Designing a helical minibinder against a bacterial head-tail adaptor protein

The site on this bacterial head-tail adaptor protein posed a problem of mixed chemistry. Its strands and loops presented leucines and valines, which favor burial away from water, close to tyrosines and an arginine, whose polar groups need either water or a partner. A binder had to accommodate both kinds of surface at once.

Target sequence: MYYLRPGNLYKDFVIEPLMAEKSTTGRAATKYDTESRQLLRGVLSDASPEVIERFSQNAHPVTHQIVQRGKPKAKDGDRLILENRAYYVEGVDPLGNLGLYTLYYVQQREDTHNGN

Starting binder, a 71-residue minibinder: MSEEELEEILKMWEEEIEEIVKRLKEEGVDDPEEIADVVDDFLMQKRKKYNDPSIARAFVKLFIMVAKLLQ

In silico complex, binder last:
């Protein structure tokens, strides 16, 4: 099984934006908009050793990098879904001010709420 | 593929991309979006020749380089 389709450099991630819930009772829950059908086309890669070390002391270590063409379509706290995997956005770098490419620092987690 | 092979490929493709950008600017293509389109197509063609998943790290580095080059 060599490859599933031509030109598979880019993958299609479903963006699930972080939804902020506020409660006057003090209860807060992290929820994601699972009805979003917005797509992010990006190149997925394991994080470089330099990136892994840079984020090694963070509460949420980075495991992968994703490069998207264009201006940021996702923000810190969003998650990106590819098949059965969830990638949580820990950092967004617009790579300058021209809006040509966006670099995401993400953490893959095995326990996504949507169960896919 | 080995890290040494990836570095060789990365260096070679960096030089090719720099030459592509130089030629486009000499031909009067000044819009960074148009230049990035051409570089994207170039990289997509290179991807077809390599099936090793580790090549993705090289592509990420190349896209970062292109973003800086077109500033």
């Amino acid at each position: 099984m060599y490859y599933l389709r031509p030109g598979n450099l880019y993958k299609d991630f479903v963006i699930e934006p972080l939804m902020a819930e506020k409660s006057t009772t003090g209860r807060a829950a992290t929820k994601y908009d699972t009805e979003s059908r917005q797509l992010l086309r990006g190149v997925l890669s394991d994080a470089s050793p330099e990136v892994i070390e840079r984020f090694s002391q963070n509460a949420h270590p980075v495991t992968h990098q994703i490069v998207q063409r264009g201006k940021p379509k996702a923000k810190d706290g969003d998650r990106l879904i590819l098949e059965n995997r969830a990638y949580y956005v820990e950092g967004v770098d617009p790579l300058g001010n021209l809006g040509l490419y966006t670099l995401y620092y993400v953490q893959q987690r095995e326990d996504t709420h949507n169960g896919n | 593929m080995s890290e040494e092979e990836l570095e060789e490929i990365l260096k070679m493709w960096e030089e090719e991309i720099e030459e592509i950008v130089k030629r486009l600017k000499e031909e009067g293509v000044d819009d960074p979006e148009e230049i990035a389109d051409v570089v994207d197509d170039f990289l997509m063609q290179k991807r077809k020749k390599y099936n090793d998943p580790s090549i993705a790290r090289a592509f990420v580095k190349l896209f970062i380089m292109v973003a800086k080059l077109l500033q």

All structures and changes in binding described here were computed by a model that judged predicted interfaces, and none was measured.

At the start, the binder's second helix directed Glu33, Asp37 and Asp40 toward the target's Arg69. Its third helix laid a largely nonpolar face against the target's Leu9, Val67, Leu95, Leu100, Tyr101 and Leu103. Each round made a replacement in the best binder so far, called the reference, and was compared with it.

Round 1. Lys49→Glu reversed a charge on the binder's second helix, where the lysine had no steady contact with the target. The replacement was expected to help, and this design became the reference. Glu49 made no steady contact either, although the binder's Phe63 now packed against the target's Val43. The contacts at position 49 did not explain the gain, which may have come indirectly from altered charge or helix placement.

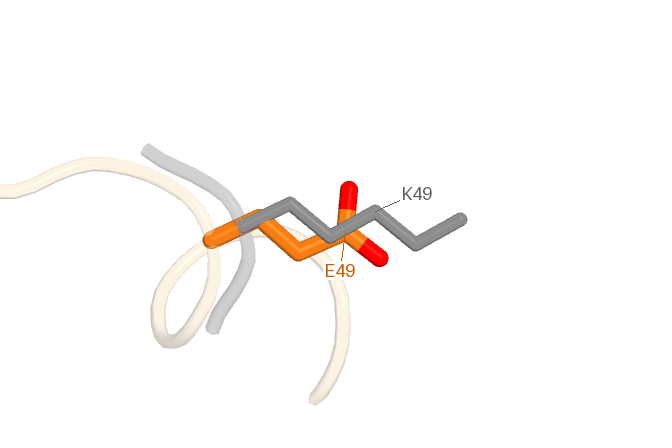
Lys49→Glu, with no target residue near enough to draw; close-ups show the old side chain in gray, the new in orange and target residues in blue. Each close-up shows one of several predicted models, with close polar atoms joined by dashes; the discussion ignores those that don't recur across predictions.

Round 2. Asp40→Glu lengthened an acid that formed a salt bridge with the target's Arg69 and both hydrogen-bonded to and packed against its Tyr101. By the model, binding was about as likely as before. Glu40 kept those interactions and also reached the target's Tyr10. Elsewhere more contacts loosened than formed, including the packing of the binder's Phe63 on the target's Leu9, perhaps cancelling the benefit of longer reach.

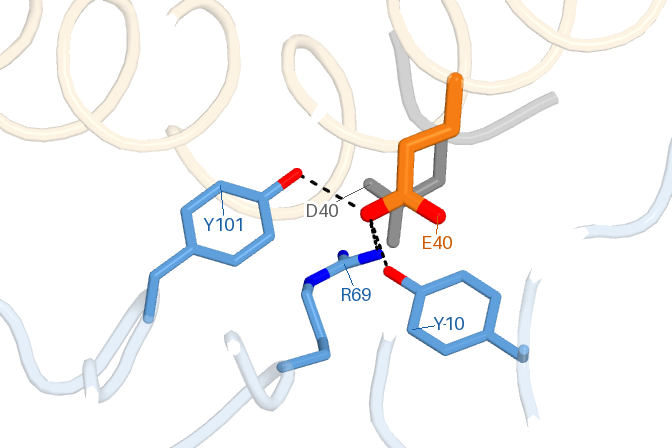
Asp40→Glu beside the target's Tyr10, Arg69 and Tyr101.

Round 3. Ala36→Asp put an acid in place of a small side chain resting on the target's Tyr101. This binder was far less likely to bind, by the model. Asp36 did form a salt bridge with the target's Arg69 and a hydrogen bond with Tyr101, but the binder's Glu33 lost both its salt bridge and its backbone hydrogen bond to Arg69, and Pro32 left the target's Leu100. A larger, charged group in this tight spot probably unsettled the start of the helix.

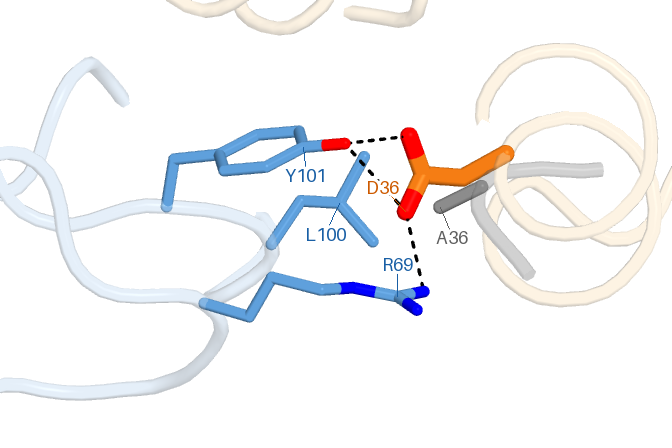
Ala36→Asp with the target's Arg69, Leu100 and Tyr101.

Round 4. Glu19→Ala removed a charge from the binder's first helix, at a position with no steady target contact. It was expected neither to help nor to hurt. The alanine also stayed clear of the target, consistent with this helix serving mainly as scaffold.

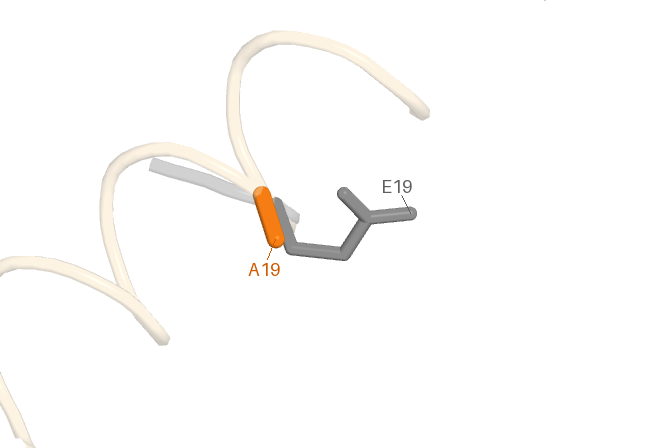
Glu19→Ala, with no target residue within drawing range.

Round 5. Arg47→Lys exchanged one long basic side chain for another where the arginine packed on the target's Leu9. The predicted chance of binding hardly moved. Lys47 retained that contact and also touched the target's Asn8, suggesting that either residue's hydrocarbon stem could provide the packing.

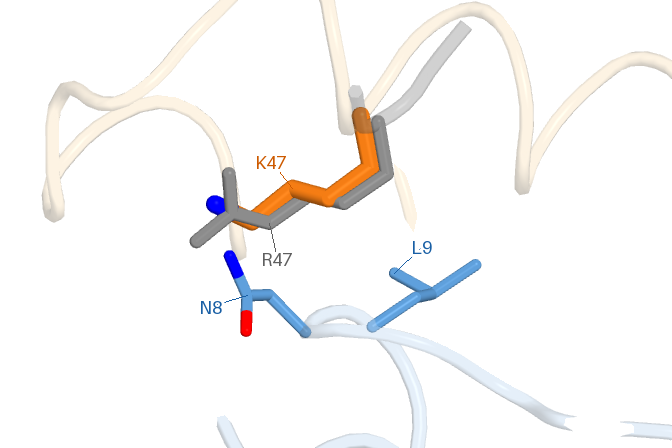
Arg47→Lys near the target's Asn8 and Leu9.

Round 6. Ala56→Asn introduced an amide on the third helix, where alanine had packed against the target's Ser45. By the model, the result was more likely to bind, and it became the reference, carrying Lys49→Glu/Ala56→Asn. Asn56 stayed against Ser45, added packing on the target's Val43 and hydrogen-bonded to the backbone of its Leu44. A strand can leave backbone groups unpaired, and a short amide is well suited to meeting one, which plausibly explained the gain.

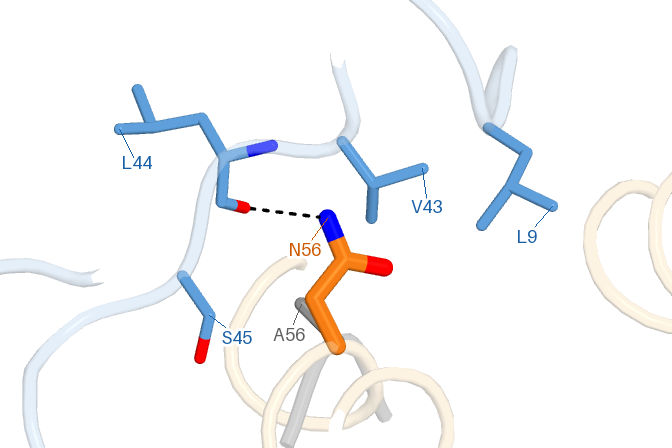
Ala56→Asn with the target's Leu9, Val43, Leu44 and Ser45.

Round 7. Val60→Leu enlarged a nonpolar residue that sat on the target's Val67. No real change in binding was expected. Leu60 spread onto the target's Ser45, Gln65 and Leu103 as well, and the binder's Phe63 reached the target's Tyr10, but Asn56 lost its packing on the target's Val43. The extra bulk seemed to redistribute contact without improving the fit.

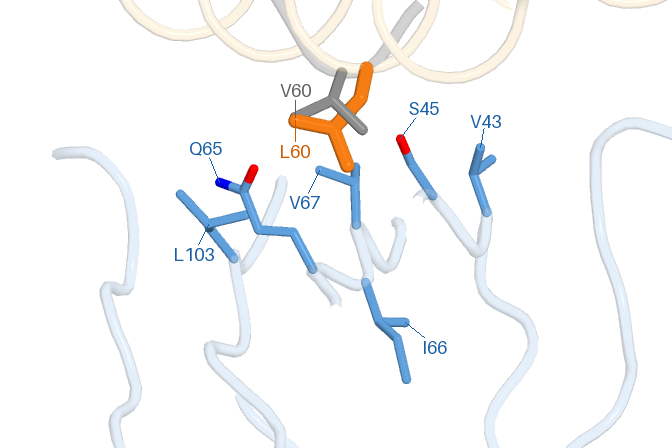
Val60→Leu among the target's Val43, Ser45, Gln65, Ile66, Val67 and Leu103.

Round 8. Asn51→Trp placed a large aromatic group in a binder loop that only grazed the target from Leu4 to Gly7. The model left this design roughly level with the reference. Trp51 settled against the target's Leu4, Arg5 and Pro6, but this peripheral stretch near the chain's end may have been too exposed or mobile to reward packing.

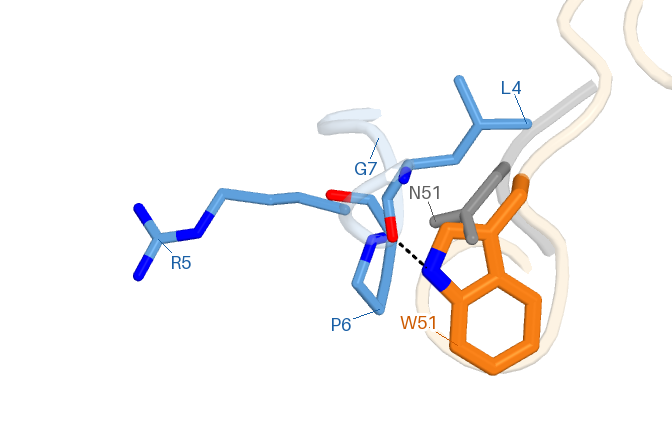
Asn51→Trp beside the target's Leu4, Arg5, Pro6 and Gly7.

Round 9. Met44→Val shortened a side chain that lay across the target's Leu9 and Tyr10. Binding remained about equally likely in the model. Val44 kept only the Tyr10 contact. Other binder residues, including Arg47, also lay against Leu9, which may have made the loss easy to absorb.

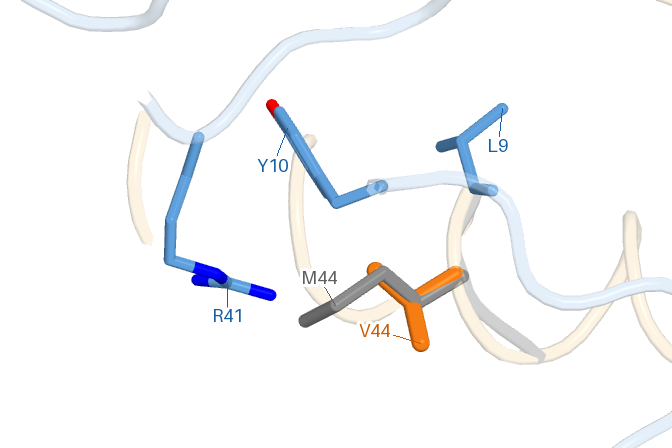
Met44→Val with the target's Leu9, Tyr10 and Arg41.

Round 10. Glu33→Ile removed an acid that formed a salt bridge with the target's Arg69, shared a backbone hydrogen bond with it and packed on the target's Leu100. The replacement was expected to make little difference. Only the backbone hydrogen bond survived. The salt bridge thus appeared dispensable, probably because the binder's Asp37 and Asp40 still served the arginine.

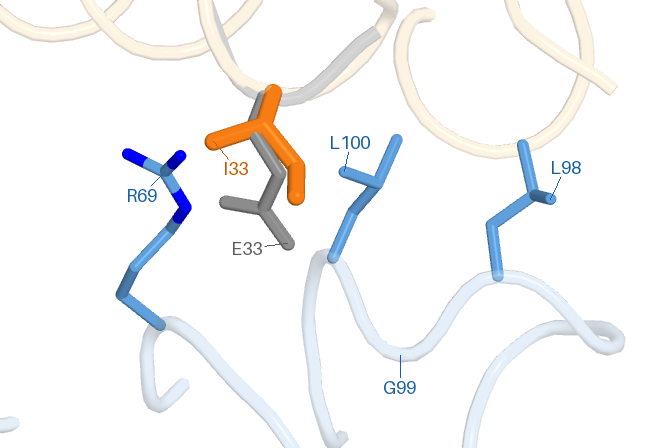
Glu33→Ile near the target's Arg69, Leu98, Gly99 and Leu100.

Round 11. Leu43→Glu put a charge on the second helix where leucine just brushed the target's Leu9. It was expected to hurt badly. Glu43 packed on Leu9, and contacts shifted along the helix: some formed, but the binder's Pro32, Glu33 and Ala36 lost their packing on the target's Leu98, Leu100 and Tyr101, respectively. Shielding a carboxylate from water against a leucine is costly, and that cost may have changed how the helix sat.

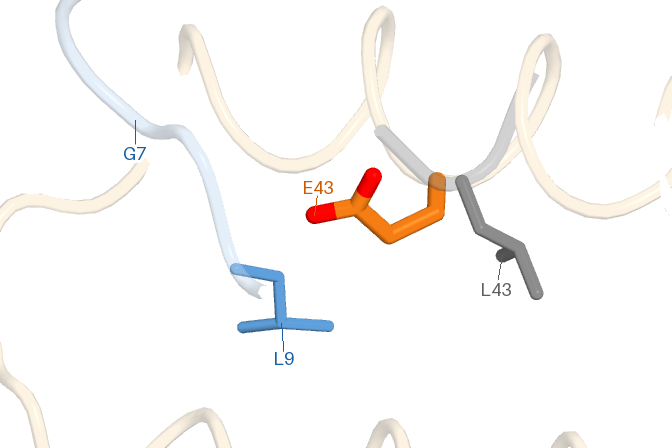
Leu43→Glu with the target's Gly7 and Leu9.

Round 12. Ala36→Glu tried a longer acid in place of the alanine lying on the target's Tyr101. By the model, binding became much less likely. Glu36 formed a salt bridge with the target's Arg69 and packed on it, Leu100 and Tyr101, while the binder's Glu33 lost its hold on Arg69 and Leu100. Both acids tried here had displaced the backbone hydrogen bond that survived in round 10. This pointed to disturbed helix placement, although size and charge could not be separated as causes.

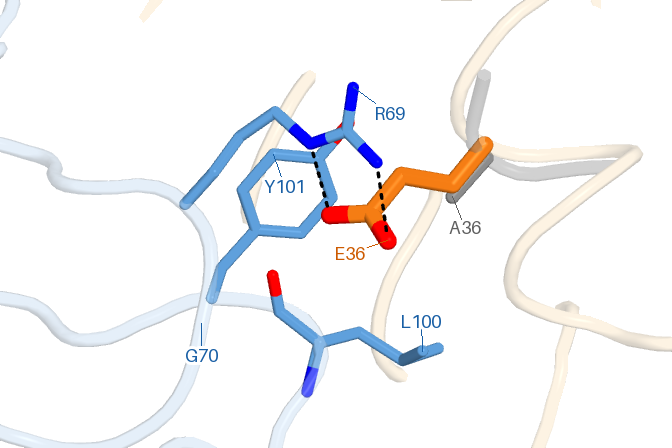
Ala36→Glu among the target's Arg69, Gly70, Leu100 and Tyr101.

Round 13. Leu43→Met substituted an unbranched nonpolar side chain for the leucine at the fringe of the target's Leu9. The model expected this to help, so the reference became Lys49→Glu/Ala56→Asn/Leu43→Met. Met43 still only skimmed Leu9, and the binder's Ala36 ceased to pack on the target's Tyr101, so the contacts offered no clear explanation. Methionine's flexibility may have eased packing without the penalty of burying a charge.

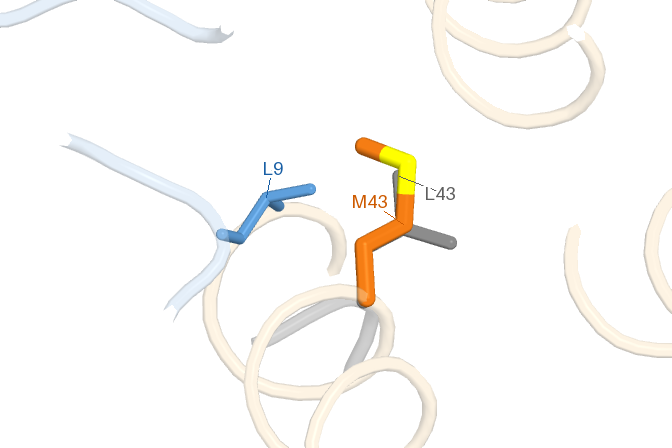
Leu43→Met next to the target's Leu9.

Round 14. Asp37→Gln neutralized one of the acids paired with the target's Arg69. The design was about as likely to bind as the reference, by the model. Gln37 hydrogen-bonded to the arginine instead, while the binder's Asp40 gained a hydrogen bond to the target's Tyr10 and Gln71 packed on the target's Leu98. With other acids nearby, a charge at position 37 seemed unnecessary.

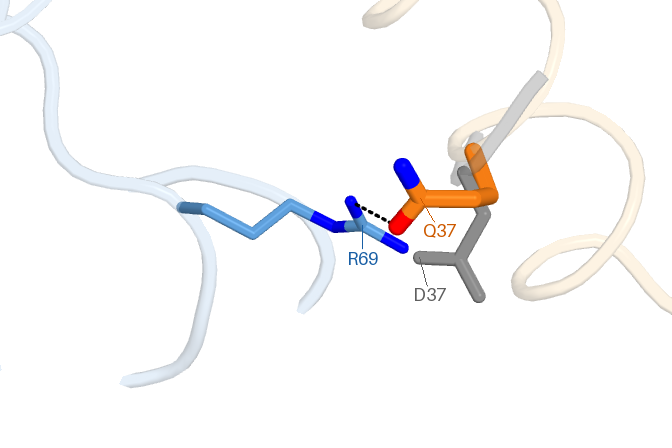
Asp37→Gln and the target's Arg69.

Round 15. Asn51→Gly stripped the side chain from a loop residue that by then had no steady target contact. Predicted binding was essentially unchanged. Gly51 made no lasting contact either. Since tryptophan had also been neutral, side-chain size appeared to matter little here.

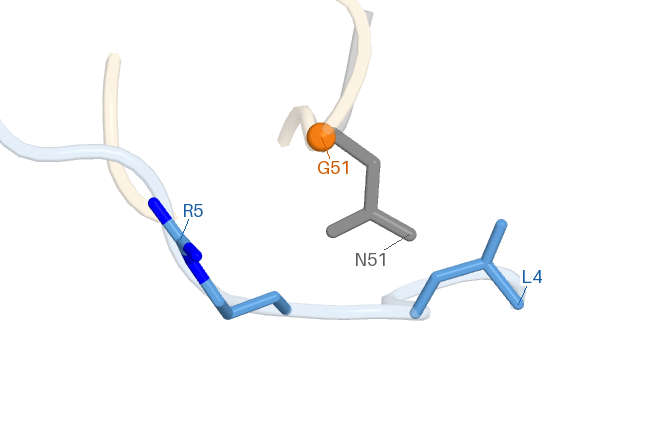
Asn51→Gly near the target's Leu4 and Arg5.

Round 16. Glu33→Asn put a short amide in place of the acid that engaged the target's Arg69 and Leu100. Neither benefit nor harm was expected. Like isoleucine, asparagine gave up the salt bridge and the packing but preserved the backbone hydrogen bond to Arg69. Main-chain position probably mattered more here than side-chain identity.

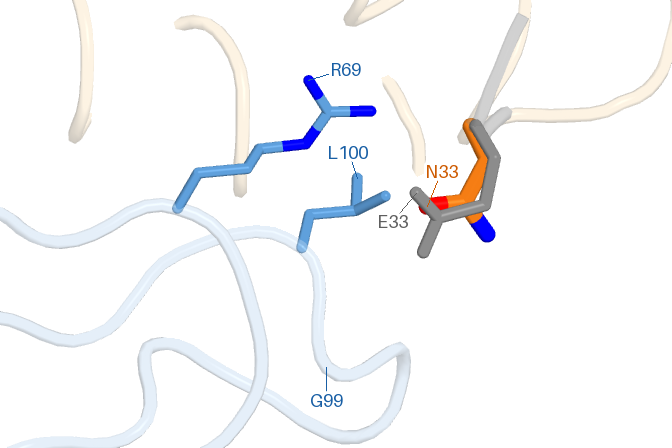
Glu33→Asn with the target's Arg69, Gly99 and Leu100.

Round 17. Asp37→Glu kept the charge but lengthened the side chain that formed a salt bridge with the target's Arg69. The model gave it much the same prospect of binding. Glu37 made only glancing contact with the arginine, and the binder's Gln71 again packed on the target's Leu98. Losing this salt bridge apparently cost little.

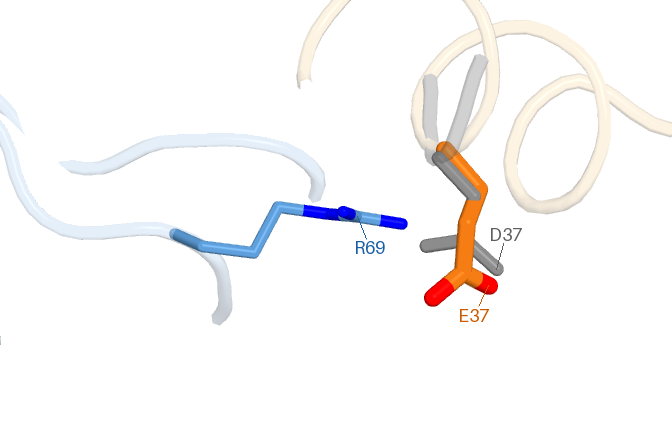
Asp37→Glu alongside the target's Arg69.

Round 18. Asp37→Thr offered the target's Arg69 a small hydroxyl side chain in place of the same salt-bridging acid. The expected effect on binding was negligible. Thr37 hydrogen-bonded to Arg69, as glutamine had, supporting the view that this position accepted a range of polar residues.

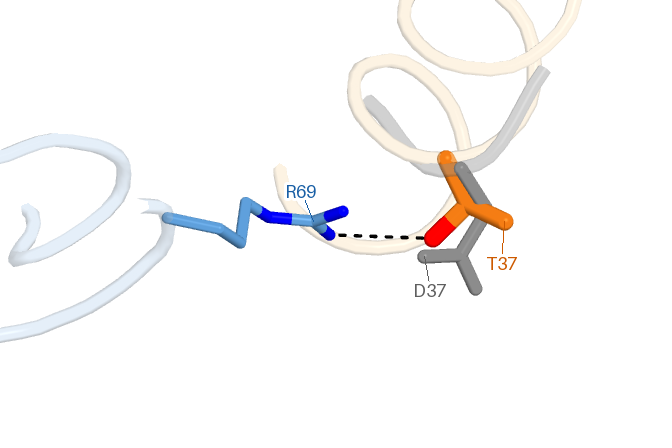
Asp37→Thr beside the target's Arg69.

Round 19. Phe63→Met replaced an aromatic ring on the third helix that packed on the target's Val43, Val67 and Tyr101. By the model, it was no more or less likely to bind. Met63 maintained those contacts and extended to the target's Leu9 and Tyr10, with small additions elsewhere. The patch seemed to need nonpolar bulk, which a flexible chain could supply as well as a ring.

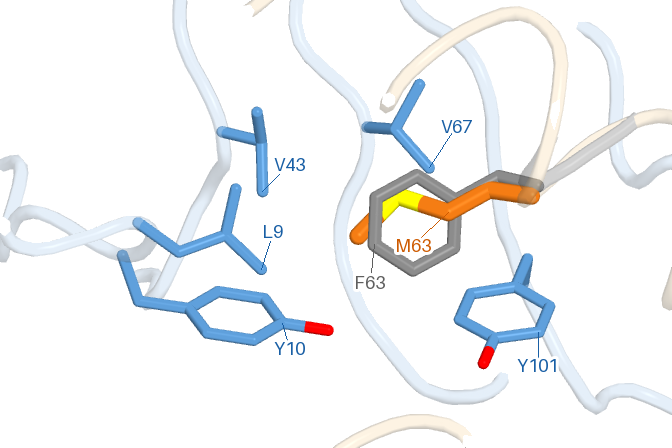
Phe63→Met among the target's Leu9, Tyr10, Val43, Val67 and Tyr101.

The best design overall was the reference established in round 13, carrying Leu43→Met/Lys49→Glu/Ala56→Asn. By the model, it was far more likely to bind than the starting design, and its interface was predicted with confidence.

Final binder: MSEEELEEILKMWEEEIEEIVKRLKEEGVDDPEEIADVVDDFMMQKRKEYNDPSINRAFVKLFIMVAKLLQ

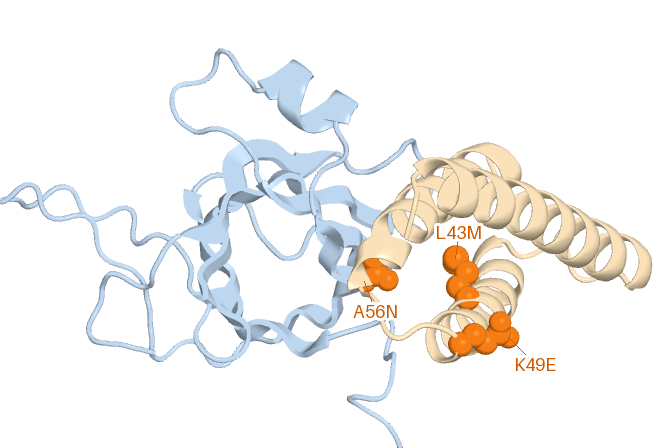
The whole final complex, with the target in pale blue, the binder in pale orange and the side chains that differ from the start as orange spheres.

The predictions favored a binder that covered the target's nonpolar surface with nonpolar side chains. The binder's Phe59, Val60, Phe63, Ile64, Val66, Ala67 and Leu70 together covered the target's Leu9, Val43, Val67, Leu95, Leu100, Tyr101 and Leu103, aided by Pro32, Met44 and Arg47. Several of these positions were never varied, so their roles rested on modelled contacts alone. Leucine served as well as valine at binder position 60, and methionine as well as phenylalanine at 63.

Among polar contacts, the predictions favored asparagine at binder position 56, meeting the backbone of the target's Leu44, with the neighboring Arg57 engaging the target's Ser45 and Asp46. Either acid at binder position 40 linked the target's Arg69 and Tyr101. The acids at 33 and 37 were individually replaceable, and every tolerated replacement at 33 kept the backbone hydrogen bond to Arg69. Methionine was preferred at binder position 43 and glutamate at 49, for reasons the contacts left open.

Above all, the predictions favored keeping alanine at binder position 36 and a nonpolar residue at 43, and avoiding acids at both, even where an acid could form a new salt bridge.